# A minibinder against a cyclic nucleotide-binding domain-containing protein

The binder covered an exposed strand on this cyclic nucleotide-binding domain-containing protein, together with a largely hydrophobic loop just before it and a more polar loop nearby. All structures and binding outcomes here came from a prediction model, and none was measured in an experiment.

Target sequence: MAEHDFRYNLLNPEHTLIECRALTPGRYQVTGNGGSIQSGDTLLVTLKGSRELSMRLLADKVRHLINPRGQWVAVATGPVFGELAIFNWQVNCDSCKTQLDFEFAVDAALGKKAQAPAAEARIKELGWQSKAAKHLCPKCINQEAP

Starting binder: GPPPLSIIFPATAAQMAPYYDKFVREARRMSRRKIRRIIEVTRAIARVDERDGDREDARAKRRLIRRLERLLA

Computed backbone of the complex, before any changes:
Amino acid sequence: MAEHDFRYNLLNPEHTLIECRALTPGRYQVTGNGGSIQSGDTLLVTLKGSRELSMRLLADKVRHLINPRGQWVAVATGPVFGELAIFNWQVNCDSCKTQLDFEFAVDAALGKKAQAPAAEARIKELGWQSKAAKHLCPKCINQEAP
Amino acid sequence: GPPPLSIIFPATAAQMAPYYDKFVREARRMSRRKIRRIIEVTRAIARVDERDGDREDARAKRRLIRRLERLLA
């Protein structure tokens, strides 16, 4: 069992995804180049519309093509979720003014009100503190004393 | 039916434009054979973008392909 990193990299055309689409909730058809992809292996992929958000897909079936050589098609299992919207927001450290530029995902069906809670969760995941509408970067968190 | 998750080249054309410049600079150091393989793969992905209605992303990749082709000229 191996993990294959197919997050974006056009510089390695012998290790690149061509297509990943949902067949049914949680099941995906993946077409790519490279690797000795086998059933039971994990594919690390980046969500479309994102530079940093990724997911892991478990390859269930893999068919290696003769033509073009080195290409494969897999059926894989992964996260079950609704249609995602990707946002880019910015916050500043209220102490040192360092800027965080970050991505977060929201289930599109949840509407506008879900954006702020999702952004907050992503900010905290990145190691920042958020308290009373103020944000502190990890460096400034360590410098604060009770 | 479930919404399609197209995971191919995960950023929009606008988000990827700065990286395409770096990509072309790095490609200048590659063999002609490798550059041709990159073009072939990028063209295949652009066709998927077009089929999926992601026209701006497809256009951005076609522009990248033209820049890479100039390295082969």
């Amino acid at each position: 069992m191996a993990e294959h990193d197919f997050r974006y990299n056009l510089l390695n055309p012998e290790h690149t995804l061509i297509e990943c689409r949902a067949l049914t909730p949680g099941r995906y058809q993946v077409t790519g180049n490279g690797g000795s992809i086998q059933s039971g292996d994990t594919l690390l992929v980046t969500l479309k519309g994102s530079r940093e958000l990724s997911m892991r897909l478990l390859a269930d079936k893999v068919r290696h093509l003769i033509n073009p050589r080195g290409q494969w098609v897999a059926v894989a299992t992964g996260p079950v979720f609704g249609e995602l919207a990707i946002f880019n927001w910015q916050v500043n450290c209220d102490s040192c003014k360092t800027q965080l530029d970050f991505e977060f995902a929201v289930d599109a069906a949840l509407g506008k009100k879900a954006q702020a809670p999702a952004a907050e969760a992503r900010i905290k995941e990145l190691g920042w503190q958020s308290k009373a509408a103020k944000h502190l970067c990890p460096k400034c968190i360590n410098q604060e004393a009770p | 039916g479930p919404p399609p998750l197209s995971i191919i080249f995960p950023a929009t054309a606008a988000q990827m434009a700065p990286y395409y410049d770096k990509f072309v600079r790095e490609a200048r150091r590659m063999s002609r054979r490798k550059i041709r393989r990159i073009i072939e793969v990028t063209r295949a992905i652009a066709r998927v973008d077009e089929r999926d209605g992601d026209r701006e992303d497809a256009r951005a990749k076609r522009r990248l392909i033209r820049r890479l082709e100039r390295l082969l000229a």

The binder's N-terminal loop ran alongside the strand at target C20. Helix 1 covered target Y8, L10 and L11, while helix 2 stretched from target P13 to E19. Each variant was built on the best so far, called the working design, and compared with it.

## The N-terminal loop and the target strand

The first design combined I7→A/I45→F. Binder I7 had made a backbone hydrogen bond with target C20 and leaned on C20 and M55, while binder I45 had rested on target I18. With both replacements present, the predicted hold loosened. The model could not place the binder reliably, so neither replacement could be singled out, and both were dropped.

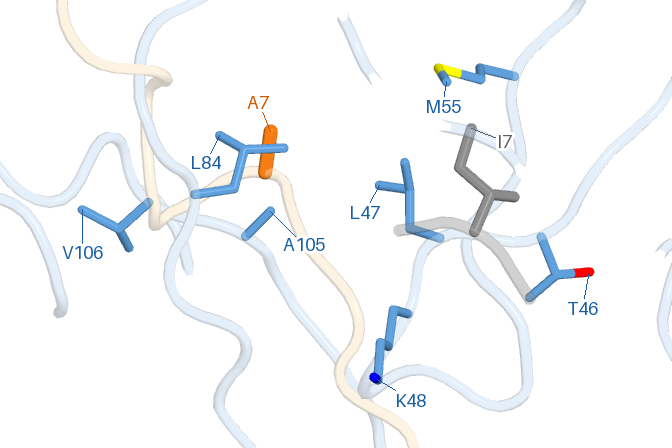
I7→A laid onto the earlier pose near target L47, K48 and M55, with the old side chain gray, the new one orange and target residues blue. In every panel, a dashed line is a polar contact in that particular model; the text goes by what most predictions agree on, which may be fewer bonds.

L5→Q changed a binder loop residue that had only grazed target C20, R21 and A22. Afterward, predicted affinity was about the same. Glutamine stayed just as peripheral, which probably explained the tie despite contacts lost elsewhere with target Y8 and L10. Leucine was retained.

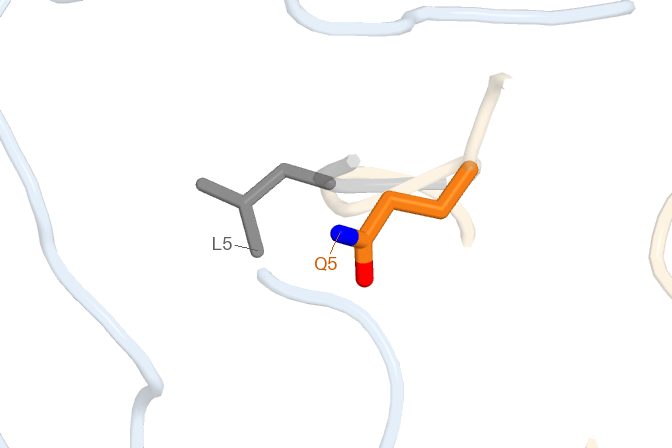
L5→Q, with the old binder laid onto the new pose and no target residue close enough to draw.

F9→Y added a hydroxyl to a binder ring that had lain against target Y8 and T16. The model expected essentially unaltered binding. Tyrosine met target K48 instead, apparently an even trade, and the starting binder remained the working design.

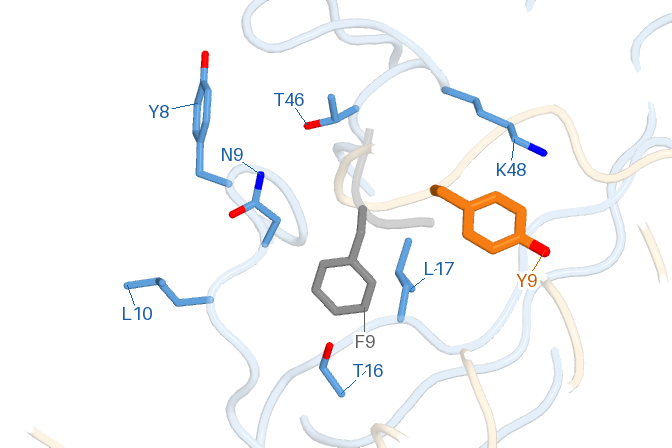
F9→Y among target Y8, T16, T46 and K48.

## Where the helices met the target

In helix 1, F23→V shrank a side chain that had touched target L10 and L11. Against the working design, it won on predicted binding by a large margin and was carried forward. Valine kept the target L11 contact, and binder Y19 now packed against target L10 and hydrogen-bonded to its backbone. Removing the bulky ring may have let the helix settle more snugly.

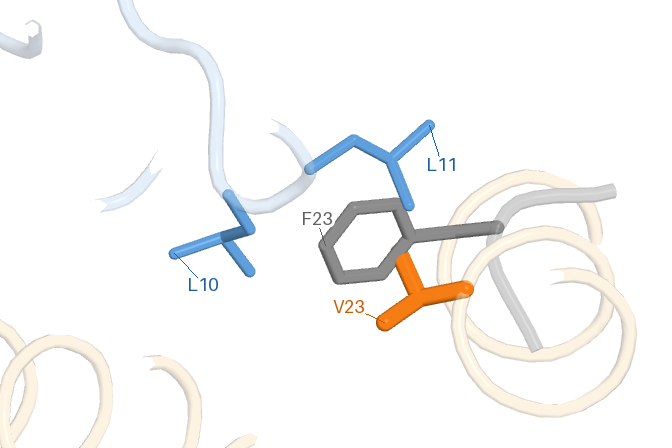
F23→V beside target L10 and L11.

In helix 2, I38→H replaced an isoleucine that had sat on target P13. With histidine there, the modelled grip weakened sharply, and isoleucine stayed. Histidine still touched target P13 and hydrogen-bonded to the L11 backbone, but the pose shifted. The binder's loop gained contacts with target L17, V45 and M55, while helix 1 lost packing on target Y8 and L11 and its bond to L10. The polar ring probably could not fit without displacing the binder.

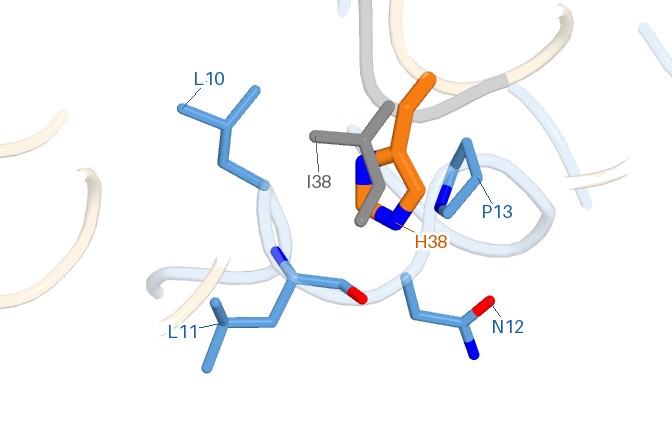
I38→H near target L10, L11, N12 and P13.

Farther along helix 2, I45→H changed a residue that had by now been touching target Y8 and I18. Computed affinity was higher, and the replacement was kept. Histidine preserved the target I18 contact and hydrogen-bonded to the backbone of L17, plausibly satisfying an exposed polar group on the strand, which isoleucine could not do. Binder I7 also gained a backbone bond with target K48, and binder V23 and V41 reached target L10 and T16, respectively.

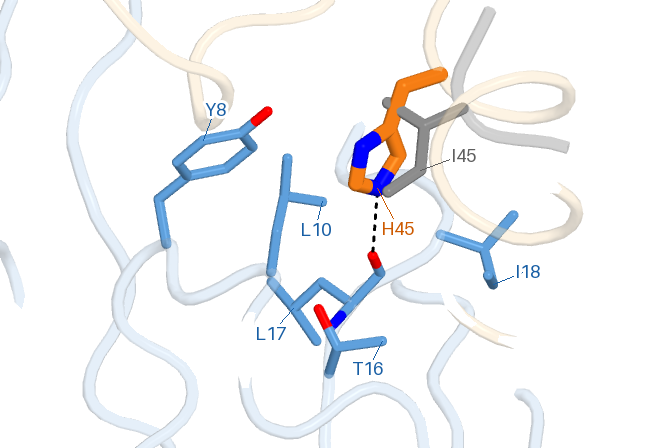
I45→H beside target Y8, L17 and I18.

## Back at the N-terminal loop

L5→K/F9→G altered binder L5, which had brushed target C20, and binder F9, which had packed against target Y8 and I18. Given this pair, the model expected improved binding, and both entered the working design. Lysine remained marginal, but glycine formed a backbone hydrogen bond with target T46. Binder P4 and P10 added backbone bonds to target R21 and G49, and binder S6 met target E19. Glycine's flexibility may have let the loop lie closer, although neither replacement was tested alone.

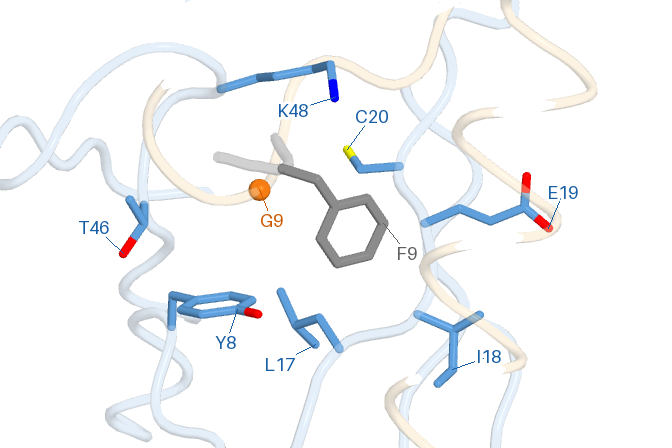
F9→G among target Y8, I18, T46 and K48.

## Around the target's hydrophobic loop

R37→E/A44→L came next in helix 2. Binder R37 had touched target P13 and formed a salt bridge with E14, and binder A44 had contacted target I18. The pair roughly tied on predicted binding and was not kept. Glutamate still met target P13 but put like charges together at E14, while leucine stayed on target I18. Either the salt bridge mattered little or leucine offset its loss.

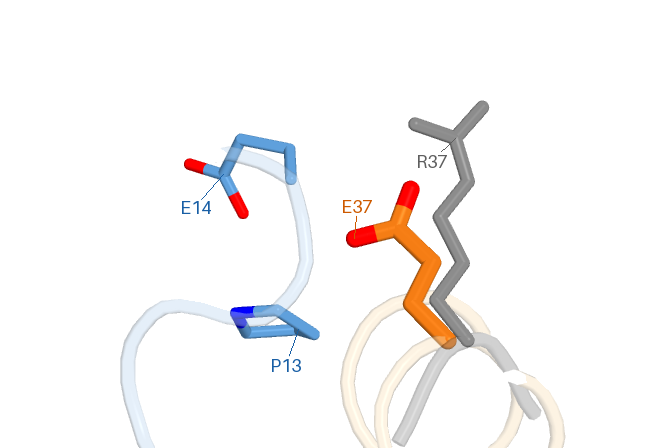
R37→E beside target P13 and E14.

I38→T put a smaller, polar residue where the binder had contacted target L10 and P13. With threonine present, the predicted hold was about as firm, and the working design stood. Only the target P13 contact remained, suggesting that a compact, branched side chain was enough.

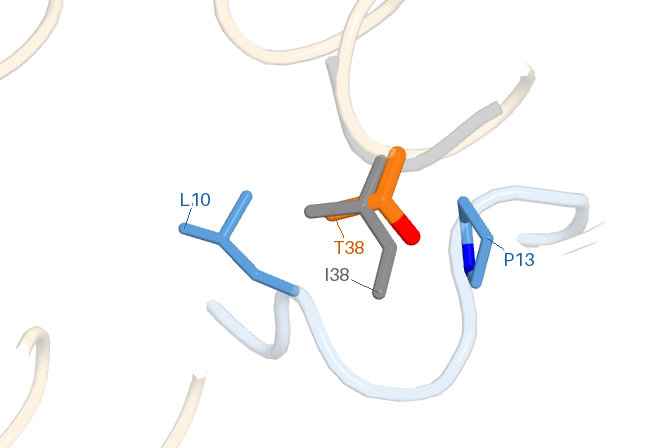
I38→T near target L10 and P13.

V23→L lengthened the binder side chain lying against target L10 and L11. Modelled affinity was much the same, so valine stayed. Leucine touched only target L10, and binder Y20 and E26 lost their contacts with that loop. The site seemed to accommodate a somewhat larger aliphatic group.

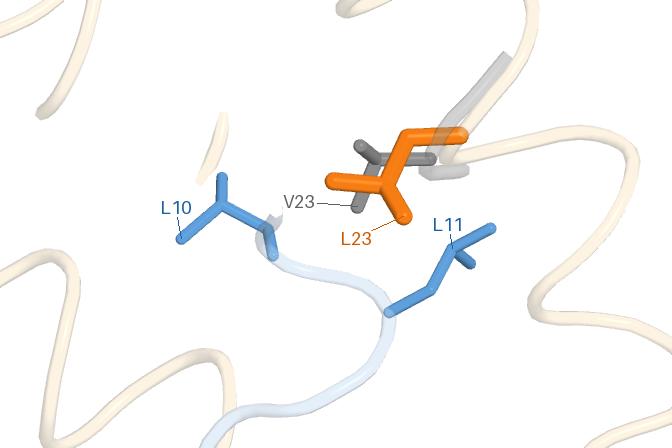
V23→L beside target L10 and L11.

Y20→T/K34→I involved both helices. Binder Y20 had rested on target L10, while binder K34 had touched target P13 and hydrogen-bonded to the L11 backbone. The model expected diminished binding, and the pair was dropped. Threonine made no lasting contact, and isoleucine kept target P13 but could not supply the hydrogen bond. Either loss might have been responsible, as might the reshuffled contacts elsewhere.

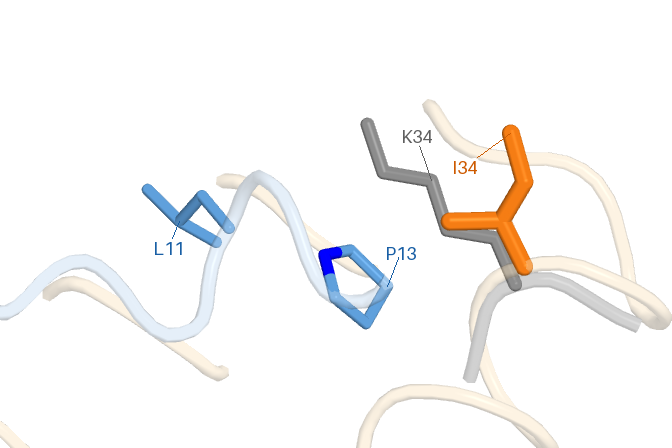
K34→I near target L11 and P13.

I38→V trimmed a carbon from the binder residue touching target L10 and P13. Against the working design, it was a likely tie in the predictions and was not adopted. Like threonine, valine retained only target P13, so reaching L10 from here appeared dispensable.

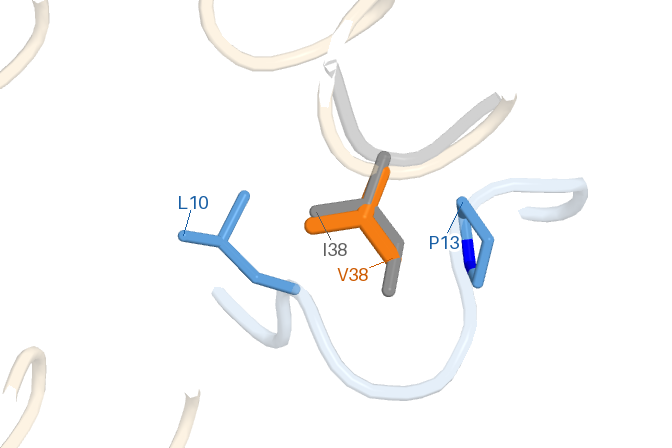
I38→V beside target L10 and P13.

## Along the strand and its neighboring loops

I7→M/I8→M changed adjacent binder loop residues. Binder I7 had packed against target C20, Y28 and M55, with backbone bonds to C20 and K48, and binder I8 had touched target L17, E19, C20 and V45. With both methionines, the computed grip held steady, and the isoleucines stayed. The backbone bonds survived, with binder M7 meeting target Y28 and F81 and binder M8 lying along target L17 to C20. Other hydrophobic shapes could apparently serve here.

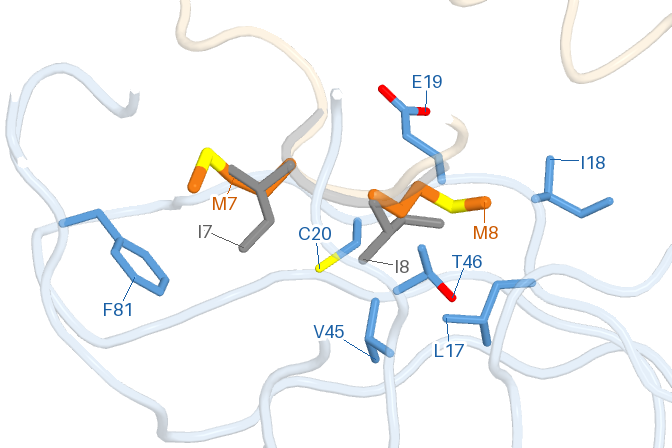
I7→M/I8→M among target L17, I18, E19, C20 and F81.

R37→N removed the charge from the binder residue that had covered target P13 and paired with E14. Predicted affinity was about the same, and arginine was retained. Asparagine kept target P13 and hydrogen-bonded to E14, again suggesting that the salt bridge was optional.

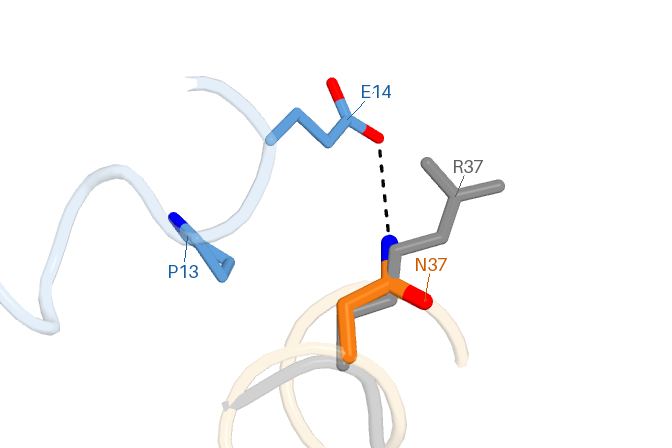
R37→N beside target P13 and E14.

A11→G/V23→F paired a loop replacement with one in helix 1. Binder A11 had touched target S50 and R51 and bonded to the S50 backbone, while binder V23 had met target L10 and L11. Given both, the model expected weaker binding, and neither was kept. Glycine only skimmed target G49 and S50, and binder P10 lost its bond to target G49. Phenylalanine still touched both leucines. Its earlier showing made it a suspect, but the loosened loop could also have contributed.

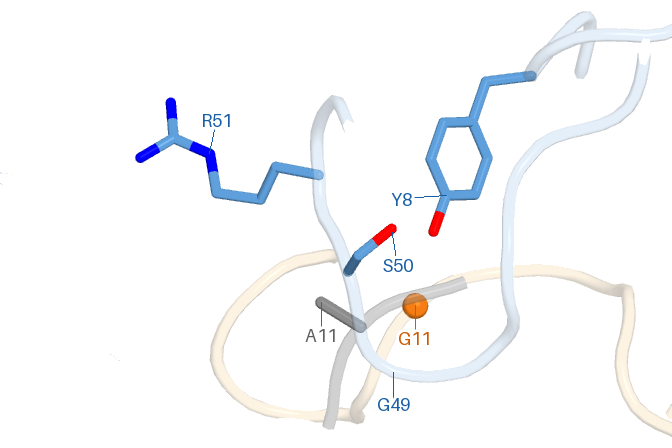
A11→G near target Y8, G49, S50 and R51.

Y19→T removed a helix 1 ring that had contacted target Y8 and L10 and hydrogen-bonded to the L10 backbone. It came out about level with the working design on predicted binding, and tyrosine stayed. Threonine had no persistent partner on the target, so the contacts did not explain the tie.

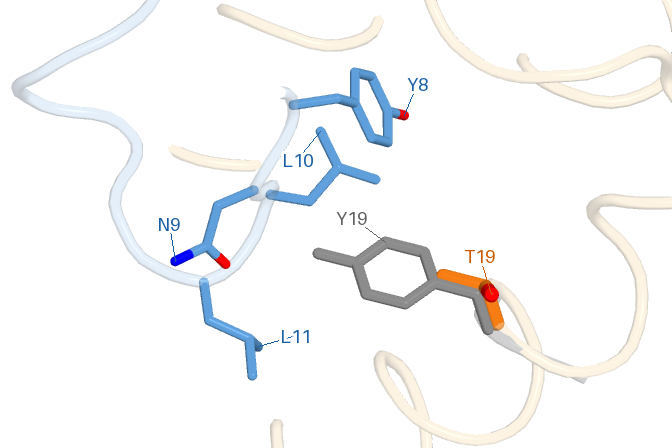
Y19→T beside target Y8, N9, L10 and L11.

H45→S shortened the binder residue that had bonded to the target L17 backbone and rested on I18. With serine present, the predicted hold loosened greatly, so histidine remained. Serine made no stable contact, and binder S6 and A44 lost touch with target E19 and I18, respectively. It was probably too short to provide either the bond or the packing.

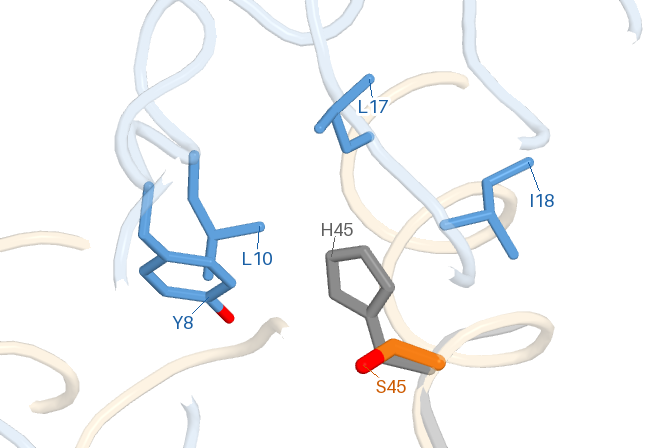
H45→S near target Y8, L10, L17 and I18.

## The whole interface

The best design overall carried L5→K/F9→G/F23→V/I45→H. Its predicted binding ranked far above that of the start, and its interface was modelled with confidence.

Final binder: GPPPKSIIGPATAAQMAPYYDKVVREARRMSRRKIRRIIEVTRAHARVDERDGDREDARAKRRLIRRLERLLA

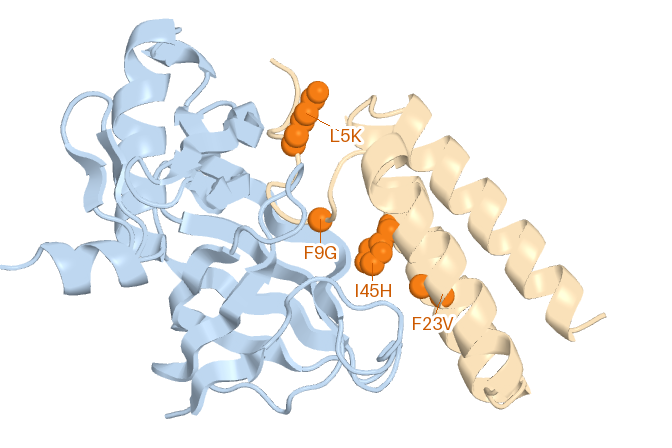
The final complex, with the target pale blue, the binder pale orange and side chains that differ from the start as orange spheres.

The predictions favored a binder that combined hydrophobic packing with hydrogen bonds to the target's backbone. At binder position 45, histidine did both, ranking above isoleucine and far above serine. Facing the target's hydrophobic loop, they favored valine or leucine over phenylalanine at binder position 23, and isoleucine, valine or threonine over histidine at 38.

In the binder's loop, the favored arrangement had hydrophobic residues at 7 and 8, glycine at 9 and alanine at 11, with backbone bonds to target C20, T46, K48, G49 and S50. That evidence came from paired replacements, as did the case for keeping binder Y20 and K34. Binder positions 5, 19 and 37 tolerated the changes tried. The clearest things to avoid, by these predictions, were bulky rings at 23 and 38 and a side chain at 45 too short to reach the strand.